# Shaping an antibody against the kinase ROS

Our target is proto-oncogene tyrosine-protein kinase ROS, from Rhizoctonia solani.

Target sequence: MDQSIRWAAPELLEGREAPTDKGDIYSLGMTILEVLTGSQPYAGIDALTALENIISGKLPERPEKYLPSGSKPADLLWSLLNDCWAYDPQQRPAAAKVQDKLGSLVAKFTQEFSAGV

Starting antibody Fv, numbered sequentially along each chain: VH: QVQLQQSGPELVRPGVSVKISCKGSGYLITTRALHWVKQSHAESLEWIGVIFQRYGMANYNQKFKDKATMTVDISSSTAYLELARLTSEDSAIYYCARRPLYADEVDYWGQGTLVTVSS VL: DIVMTQTPKFLLVSAGDKVTITCKASQSISRDVTWYQQKPGQSPKLLIYYASNRAAGVPDRFTGSGYGTDFTFTISTVQAEDLAVYFCQQDFSLPYTFGGGTKVEIK

Structure prediction before any mutation:
Amino acid sequence: MDQSIRWAAPELLEGREAPTDKGDIYSLGMTILEVLTGSQPYAGIDALTALENIISGKLPERPEKYLPSGSKPADLLWSLLNDCWAYDPQQRPAAAKVQDKLGSLVAKFTQEFSAGV
Amino acid sequence: QVQLQQSGPELVRPGVSVKISCKGSGYLITTRALHWVKQSHAESLEWIGVIFQRYGMANYNQKFKDKATMTVDISSSTAYLELARLTSEDSAIYYCARRPLYADEVDYWGQGTLVTVSS
Amino acid sequence: DIVMTQTPKFLLVSAGDKVTITCKASQSISRDVTWYQQKPGQSPKLLIYYASNRAAGVPDRFTGSGYGTDFTFTISTVQAEDLAVYFCQQDFSLPYTFGGGTKVEIK
């Protein structure tokens, strides 16, 4: 029913695995990307190409407008997203670890604003 | 071991149709996109189209829209390329190919099927 | 359709020479360029994907680079076994067009 191909993990789209919490971590990464950019994953790319990109392991481009290279918080968030998108589901972080890293990033933003004022 | 095995060479008369097969082994051919490529000369590769049976998706290069038909037989894990109303311009080697997985870093090509249209 | 303009069409080189082949896309295609090698009588073989990633088992002398519209494929020290036709292909958007090919001969 769901037309969420662009958020789905490669193993799910290939039919190799039933839905798992590791597949949900992949989808969470794509949702975070969507929130950051305001656009679906692989924006401007046709559905068949996007599907083939996911299944082959070709990841979305880093959105430099929103996650500029060289910004430490942006680099850390991009690294976390790439961890969520590990091709091997067993290499993806558990949900609790993703929460901890996101919370740490929020704390770093808060701390940097306080210190830099 | 992933392999794509194509049917043998075809020598055909103008105006008939030919159906080339591409059998996947080591994986289910329906679970990945399968590409078809035409090679008319050593320096000429043309993309014909892609079929992804699991999702009911196919896309044809407009040049081949009225020439080529891609199908998949799920039970035999075999893809087919049918070429209609053959002319001498259709004489070529035809390949099926699957794009690489990130983890494998290897693409897979069939061995090619030579189609010769006699004049 | 995205046109891939591949140059040169032909190279006659000596073993040990550096080979450079370029593909220019008619619009930006990010890094969505693949380079193939096709030796006589064989199917095409993937060498480089996503502009710069070496496929499994591909020797270090083969490299790719580029972003946007201008892409380069290099053989740093060509060997006799590298006699082949080389193709670029874009996989950014349908139809996935090929370059016109570069025939490399070793004298």
């Amino acid at each position: 029913m769901d037309q969420s191909i662009r958020w789905a993990a490669p193993e799910l789209l290939e039919g190799r695995e039933a839905p798992t919490d590791k597949g949900d971590i992949y989808s969470l990464g794509m949702t975070i990307l969507e929130v950051l950019t305001g656009s679906q994953p692989y924006a401007g790319i046709d559905a068949l190409t996007a599907l083939e990109n996911i299944i082959s392991g070709k990841l979305p481009e880093r959105p430099e407008k929103y996650l500029p290279s060289g910004s430490k918080p942006a680099d850390l968030l991009w690294s976390l997203l790439n961890d969520c998108w590990a091709y091997d589901p067993q290499q993806r972080p558990a949900a609790a670890k993703v929460q901890d890293k996101l919370g740490s990033l929020v704390a770093k933003f808060t701390q940097e604003f306080s210190a830099g004022v | 071991q992933v392999q794509l095995q194509q049917s043998g060479p075809e020598l055909v008369r103008p105006g008939v149709s030919v159906k080339i097969s591409c059998k996947g082994s080591g994986y289910l051919i329906t679970t990945r996109a399968l590409h078809w490529v035409k090679q008319s000369h050593a320096e000429s590769l043309e993309w014909i189209g892609v079929i992804f049976q699991r999702y009911g998706m196919a896309n044809y290069n407009q040049k081949f829209k009225d020439k080529a038909t891609m199908t998949v037989d799920i039970s035999s894990s075999t893809a087919y390329l049918e070429l209609a109303r053959l002319t001498s311009e259709d004489s070529a080697i035809y390949y099926c190919a699957r794009r690489p997985l990130y983890a494998d870093e290897v693409d897979y090509w069939g061995q090619g099927t030579l189609v010769t249209v006699s004049s | 359709d995205i046109v891939m303009t591949q140059t040169p069409k032909f190279l006659l080189v000596s073993a040990g020479d550096k080979v450079t082949i370029t593909c220019k896309a008619s619009q930006s295609i990010s890094r969505d360029v693949t380079w193939y090698q096709q030796k006589p009588g064989q199917s095409p073989k993937l060498l480089i994907y996503y502009a710069s990633n070496r496929a499994a088992g591909v020797p270090d002398r083969f490299t790719g680079s580029g972003y946007g519209t201008d892409f380069t494929f290099t053989i740093s020290t060509v060997q006799a076994e590298d006699l082949a036709v080389y193709f670029c292909q874009q996989d950014f958007s349908l139809p996935y067009t090929f370059g016109g090919g570069t025939k490399v001969e070793i004298k």

Every structure and outcome we discuss is a computed prediction, and none has been checked by experiment.

## 1. VH Arg32 and VL Arg31

We begin by changing VH arginine 32 to lysine and VL arginine 31 to aspartate, and predicted binding is sharply reduced. In the parent, VH Arg32, in CDR-H1, forms a salt bridge with target Glu14 and rests against Ile55. VL Arg31 only grazes target Glu61.

Lysine keeps the charge but has less reach, while aspartate brings a negative charge near a glutamate. Either could hurt, but the mutant cannot be placed reliably on the target, so we cannot tell. We keep the parent.

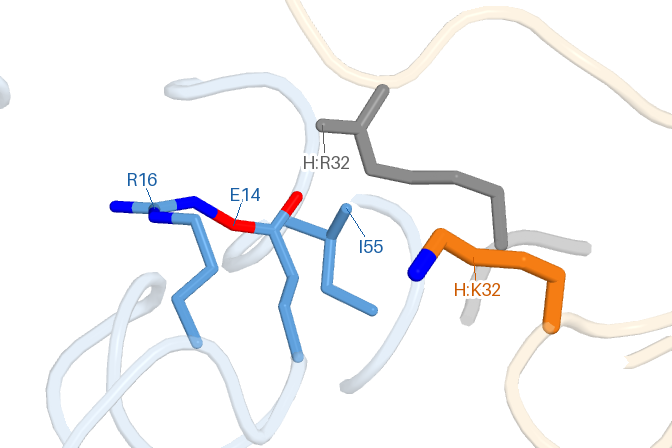
VH arginine 32 to lysine near target Glu14, Arg16 and Ile55, with the old side chain gray, the new one orange and target residues blue. Here and below, any dashes link polar atoms that lie close in one sampled model; the description keeps to bonds found in a majority of the models.

## 2. VH Tyr102 and VL Tyr50

Changing VH tyrosine 102 to histidine and VL tyrosine 50 to glutamate gives a poorer predicted binder. VH Tyr102, in CDR-H3, makes a backbone hydrogen bond with target Ser56 and lies against Ser56, Gly57 and Tyr87. Histidine holds only Tyr87, now with a hydrogen bond.

You might expect VL Glu50 to pair with target Lys58, yet it hardly reaches the lysine that the tyrosine packed against. VH Arg32 also loses its salt bridge. The lost packing may explain the decline, and neither substitution stays.

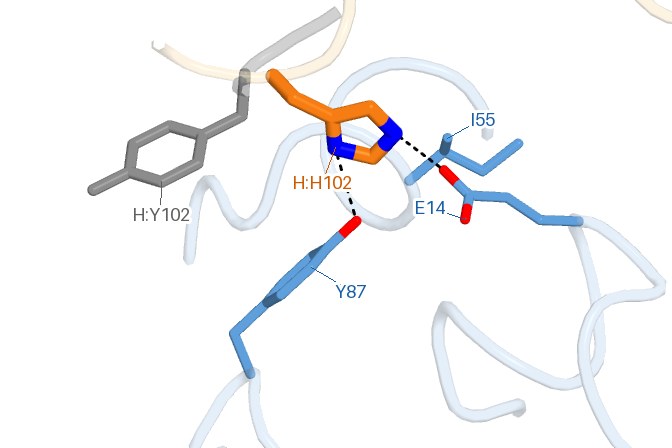
VH tyrosine 102 to histidine with target Glu14, Ile55 and Tyr87, the old binder laid onto the new pose.

## 3. VH Arg54 and VH Ala103

Next come VH arginine 54 to threonine and VH alanine 103 to asparagine, and predicted affinity is much lower. In the parent, VH Arg54 reaches from CDR-H2 to hydrogen-bond with the backbone of target Leu13, and VH Ala103 sits against target Tyr87. Threonine may be too short for that bond, but with no dependable model of the mutant complex, this is a guess. The parent stands.

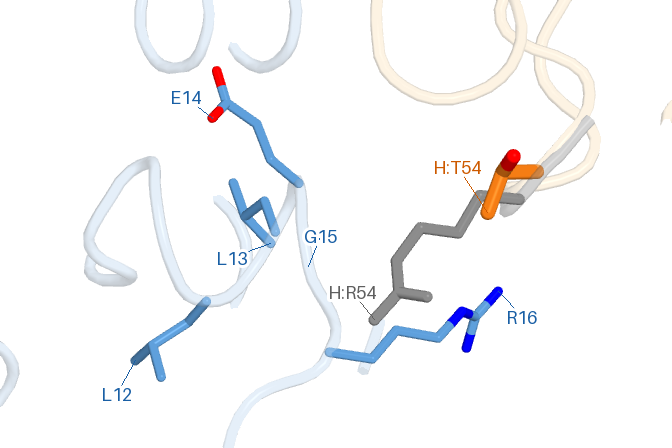
VH arginine 54 to threonine beside target residues Leu12 through Arg16.

## 4. VH Arg32, VH Val50 and VH Arg54

Now we change VH arginine 32 to asparagine, valine 50 to threonine and arginine 54 to glutamine. The combination is computed to be highly unfavorable, and we discard it.

It removes positive charge near target Glu14 and puts a hydroxyl where VH Val50 offered a nonpolar surface to target Leu48. Both are plausible costs, though the mutant's position is too uncertain for us to read new contacts.

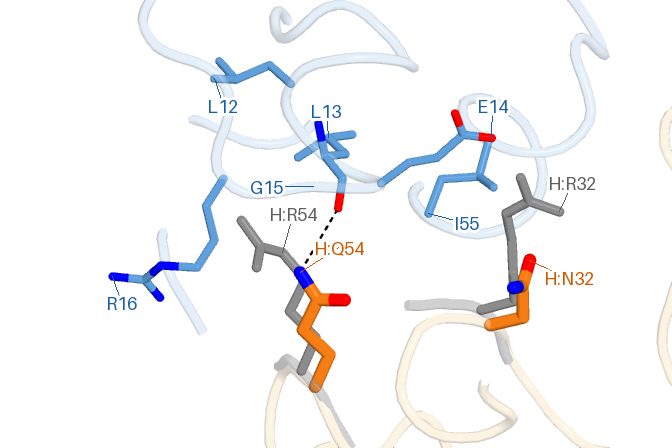
VH arginine 54 to glutamine and arginine 32 to asparagine, with target Leu12 through Arg16 and Ile55.

## 5. VH Tyr55 and VL Asp91

With VH tyrosine 55 to threonine and VL aspartate 91 to phenylalanine, we get a far poorer predicted binder. VH Tyr55 nestles against target Ile5, Leu13 and Leu51 and hydrogen-bonds to the Leu13 backbone. VL Asp91 forms a salt bridge with target Lys58.

Threonine probably cannot span that hydrophobic patch, and phenylalanine cannot make a salt bridge. No trustworthy pose emerges to separate the effects, and we return to the parent.

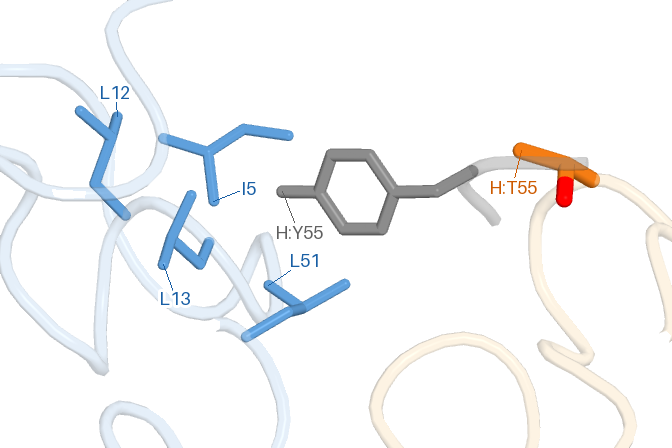
VH tyrosine 55 to threonine near target Ile5, Leu12, Leu13 and Leu51, the mutant laid onto the parent's pose.

## 6. VH Ala33

Here we make a single substitution, VH alanine 33 to glycine, and predicted binding is improved. The alanine, in CDR-H1, presses against target Glu52, whereas glycine offers it a backbone hydrogen bond. Removing the methyl group seems to let the carboxylate approach the main chain. This mutant becomes our parent.

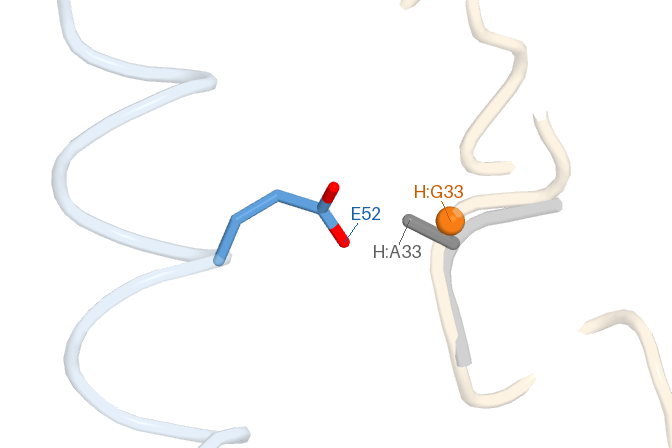
VH alanine 33 to glycine beside target Glu52.

## 7. VH Ala58 and VH Tyr102

When we change VH alanine 58 to leucine and VH tyrosine 102 to glutamine, predicted binding is essentially unchanged. Either residue at VH 58 just brushes target Leu48. VH Gln102 preserves the backbone bond to target Ser56 and the packing on Gly57, although VH Arg99 loses a hydrogen bond to target Asn53.

So the ring at VH 102 appears dispensable here, perhaps because the main chain does much of the work. We stay with the parent.

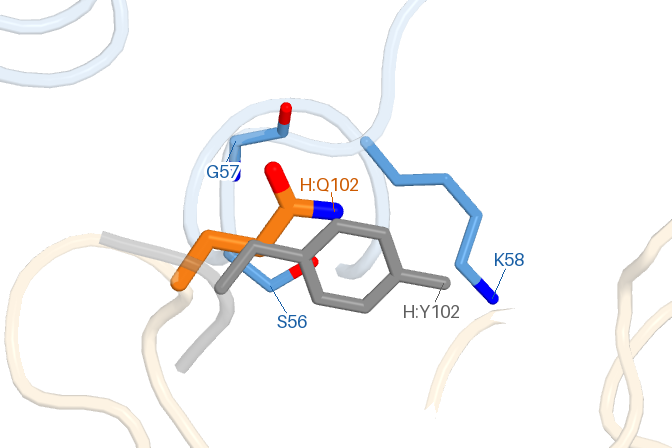
VH tyrosine 102 to glutamine with target Ser56, Gly57 and Lys58.

## 8. VL Leu94

Changing VL leucine 94 to tyrosine is computed to be unfavorable. Notice that the larger residue touches more of the target: from CDR-L3, leucine contacts Asp46, while tyrosine extends to Leu48 and Thr49 as well. Meanwhile VH Gly33 loses its bond to target Glu52. The ring may nudge the partners out of their best fit, so extra contact need not help. We leave tyrosine behind.

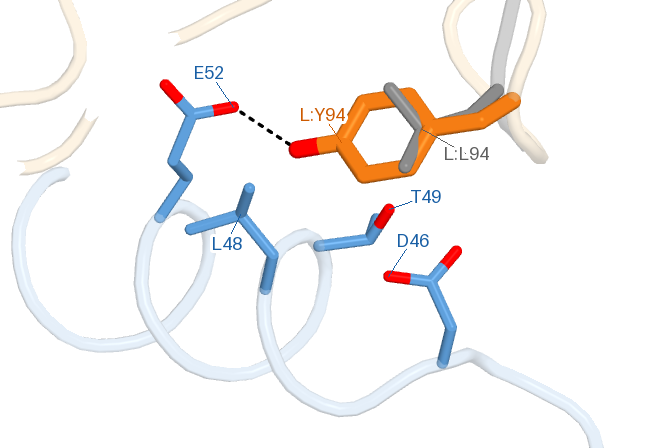
VL leucine 94 to tyrosine with target Asp46, Leu48, Thr49 and Glu52.

## 9. VH Gly56 and VL Leu94

For VH glycine 56 to aspartate together with VL leucine 94 to serine, predicted affinity is higher. Neither residue at VH 56 has a lasting target contact. VL Ser94 only skims target Asp46 and Thr49, but VH Asn59 now hydrogen-bonds to Asp46 and packs against Leu48.

A smaller residue at VL 94 may make room, though we cannot exclude a contribution from the aspartate. The VH Gly33 bond disappears here too, so its loss alone seems a poor explanation for the previous mutant. Both substitutions go forward.

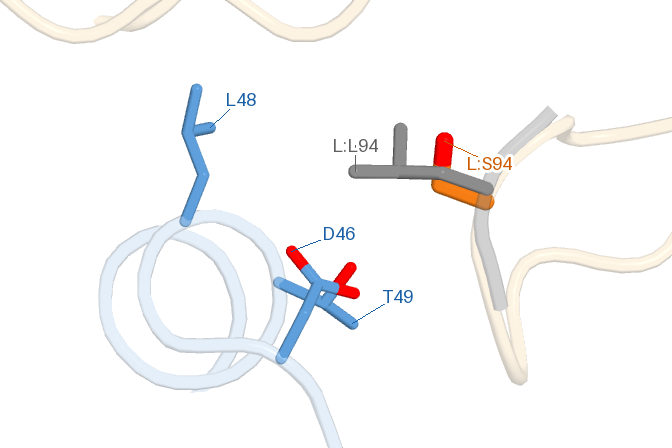
VL leucine 94 to serine with target Asp46, Leu48 and Thr49.

## 10. VH Ala103, VL Ser93 and VL Tyr96

We now combine VH alanine 103 to arginine, VL serine 93 to threonine and VL tyrosine 96 to phenylalanine, and obtain a better predicted binder. VL Ser93 was barely in reach of target Thr49; threonine hydrogen-bonds to both the backbone and side chain of target Asp46. VL Phe96 gives up the hydrogen bond to Thr49 but keeps the packing. VH 103 has no stable contact before or after.

Elsewhere, VH Phe52 and VH Met57 gain packing, while VH Arg32, His35 and Arg54 lose polar contacts. The grip on Asp46 may outweigh those losses, but no substitution is tested alone. We adopt all three.

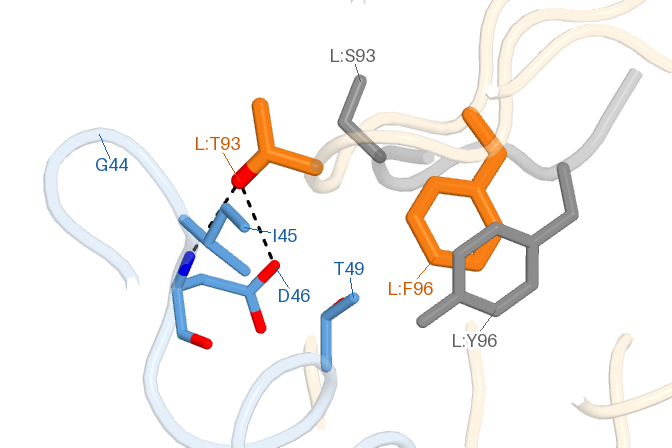
VL serine 93 to threonine and tyrosine 96 to phenylalanine, with target Gly44, Ile45, Asp46 and Thr49.

## 11. VH Tyr55

Predicted binding is reduced when we change VH tyrosine 55 to glutamate. The tyrosine covers target Met1, Leu13 and Leu51 and bonds to the Leu13 backbone; glutamate makes no sustained contact. Nearby, VH Met57 lets go of target Ala47 and Leu48.

A carboxylate presumably suits this hydrophobic patch poorly, and it cannot donate a hydrogen bond. Even the return of the VH Arg32 salt bridge does not compensate, so we keep tyrosine.

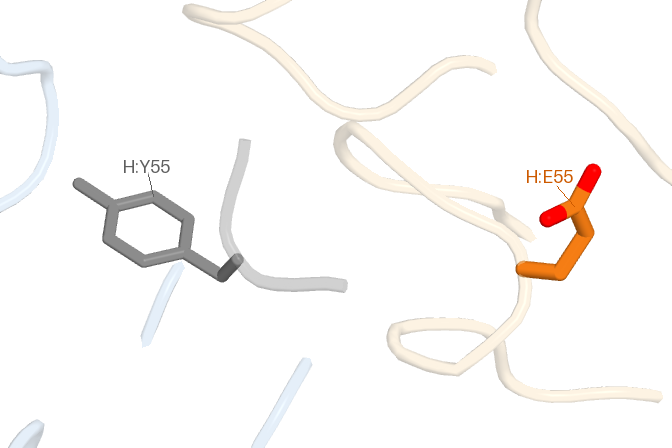
VH tyrosine 55 to glutamate, the old binder laid onto the new pose, with no target residue close enough to draw.

## 12. VH Tyr55

At the same position, VH tyrosine 55 to histidine leaves predicted affinity about where it was. Histidine no longer reaches target Met1, but it retains the packing on Leu13 and Leu51 and the Leu13 backbone bond. Taken with threonine and glutamate, this suggests that the site favors a ring able to donate a hydrogen bond. The parent remains.

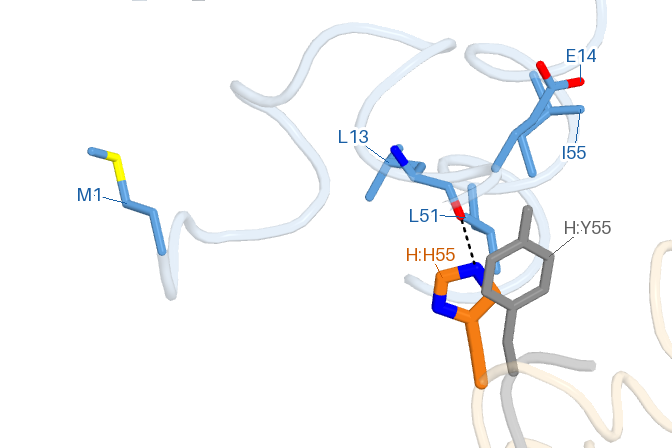
VH tyrosine 55 to histidine with target Met1, Leu13, Glu14, Leu51 and Ile55.

## 13. VH Phe52, VH Pro100 and VH Asp107

Changing VH phenylalanine 52 to histidine, proline 100 to alanine and aspartate 107 to alanine is computed to be favorable. VH Phe52 lies against target Leu48, Glu52 and Ile55, and histidine keeps only Leu48. VH 100 and 107 hold no steady contact in either design. VH Tyr102 gains packing on target Ser56, while VH Asn59 loses it on Leu48.

These contacts do not readily explain the gain; perhaps the alanines let CDR-H3 settle differently. This mutant is the new parent.

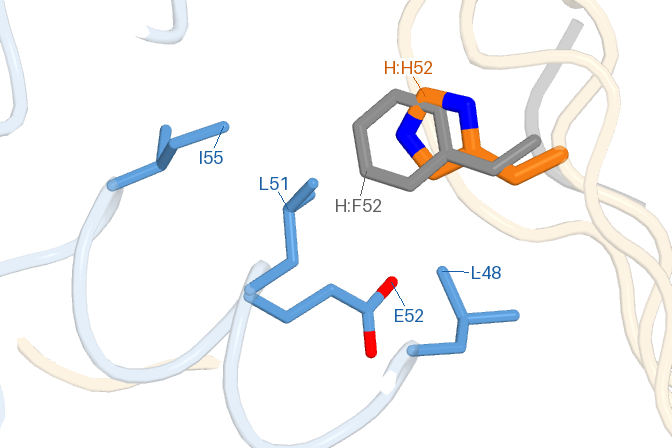
VH phenylalanine 52 to histidine with target Leu48, Leu51, Glu52 and Ile55.

## 14. VH Leu101

With VH leucine 101 to phenylalanine, predicted affinity is lower. Leucine packs against target Glu52, and phenylalanine adds Ser56. But VH Tyr102 loses its own packing on Ser56, and VH Arg103, which in this parent rests on target Tyr87, loses that contact. The ring appears to displace its CDR-H3 neighbors, so we keep leucine.

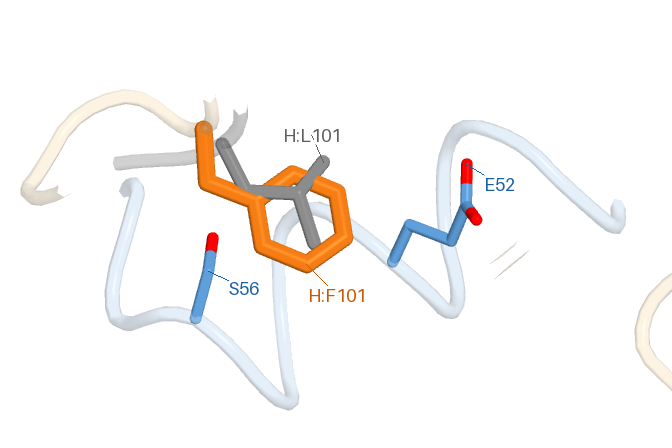
VH leucine 101 to phenylalanine with target Glu52 and Ser56.

## What the predictions favor

Our best design is mutant 13, which carries the substitutions from mutants 6, 9 and 10 as well as its own. It is a far better predicted binder than the start, with a confidently modelled interface.

Final sequence: VH: QVQLQQSGPELVRPGVSVKISCKGSGYLITTRGLHWVKQSHAESLEWIGVIHQRYDMANYNQKFKDKATMTVDISSSTAYLELARLTSEDSAIYYCARRALYRDEVAYWGQGTLVTVSS VL: DIVMTQTPKFLLVSAGDKVTITCKASQSISRDVTWYQQKPGQSPKLLIYYASNRAAGVPDRFTGSGYGTDFTFTISTVQAEDLAVYFCQQDFTSPFTFGGGTKVEIK

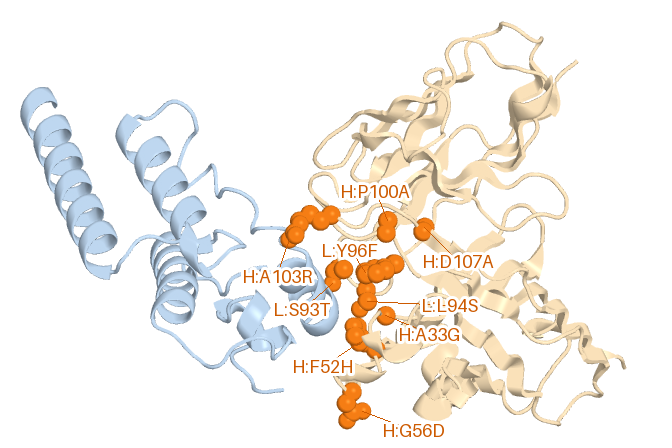
The whole final complex, with the target pale blue, the binder pale orange and side chains that differ from the start as orange spheres.

So what does this target want? On its hydrophobic surface, the predictions favor a hydrogen-bonding ring at VH 55, by target Leu13 and Leu51, with VH Val50, His52 and Met57 around Leu48. VH Arg54 bonds to the target backbone at Glu14, whereas the VH Arg32 salt bridge appears dispensable.

The target's charged residues get complementary partners. Glu52 pairs with VH Arg99, with VH Leu101 alongside, and glycine is preferred to alanine at VH 33. Lys58 meets VL Asp32 and Tyr50. Asp46 takes hydrogen bonds from compact polar residues, VL Thr93, VL Ser94 and VH Asn59. VL Phe96 covers target Thr49, and VH Tyr102 covers Ser56 through Lys58.

The predictions argue against glutamate at VH 55, tyrosine at VL 94 and phenylalanine at VH 101. Shortening VH Arg32 or Arg54 also looks risky, though we see those substitutions only in combinations. Above all, they disfavor added bulk that wins a contact at its neighbors' expense.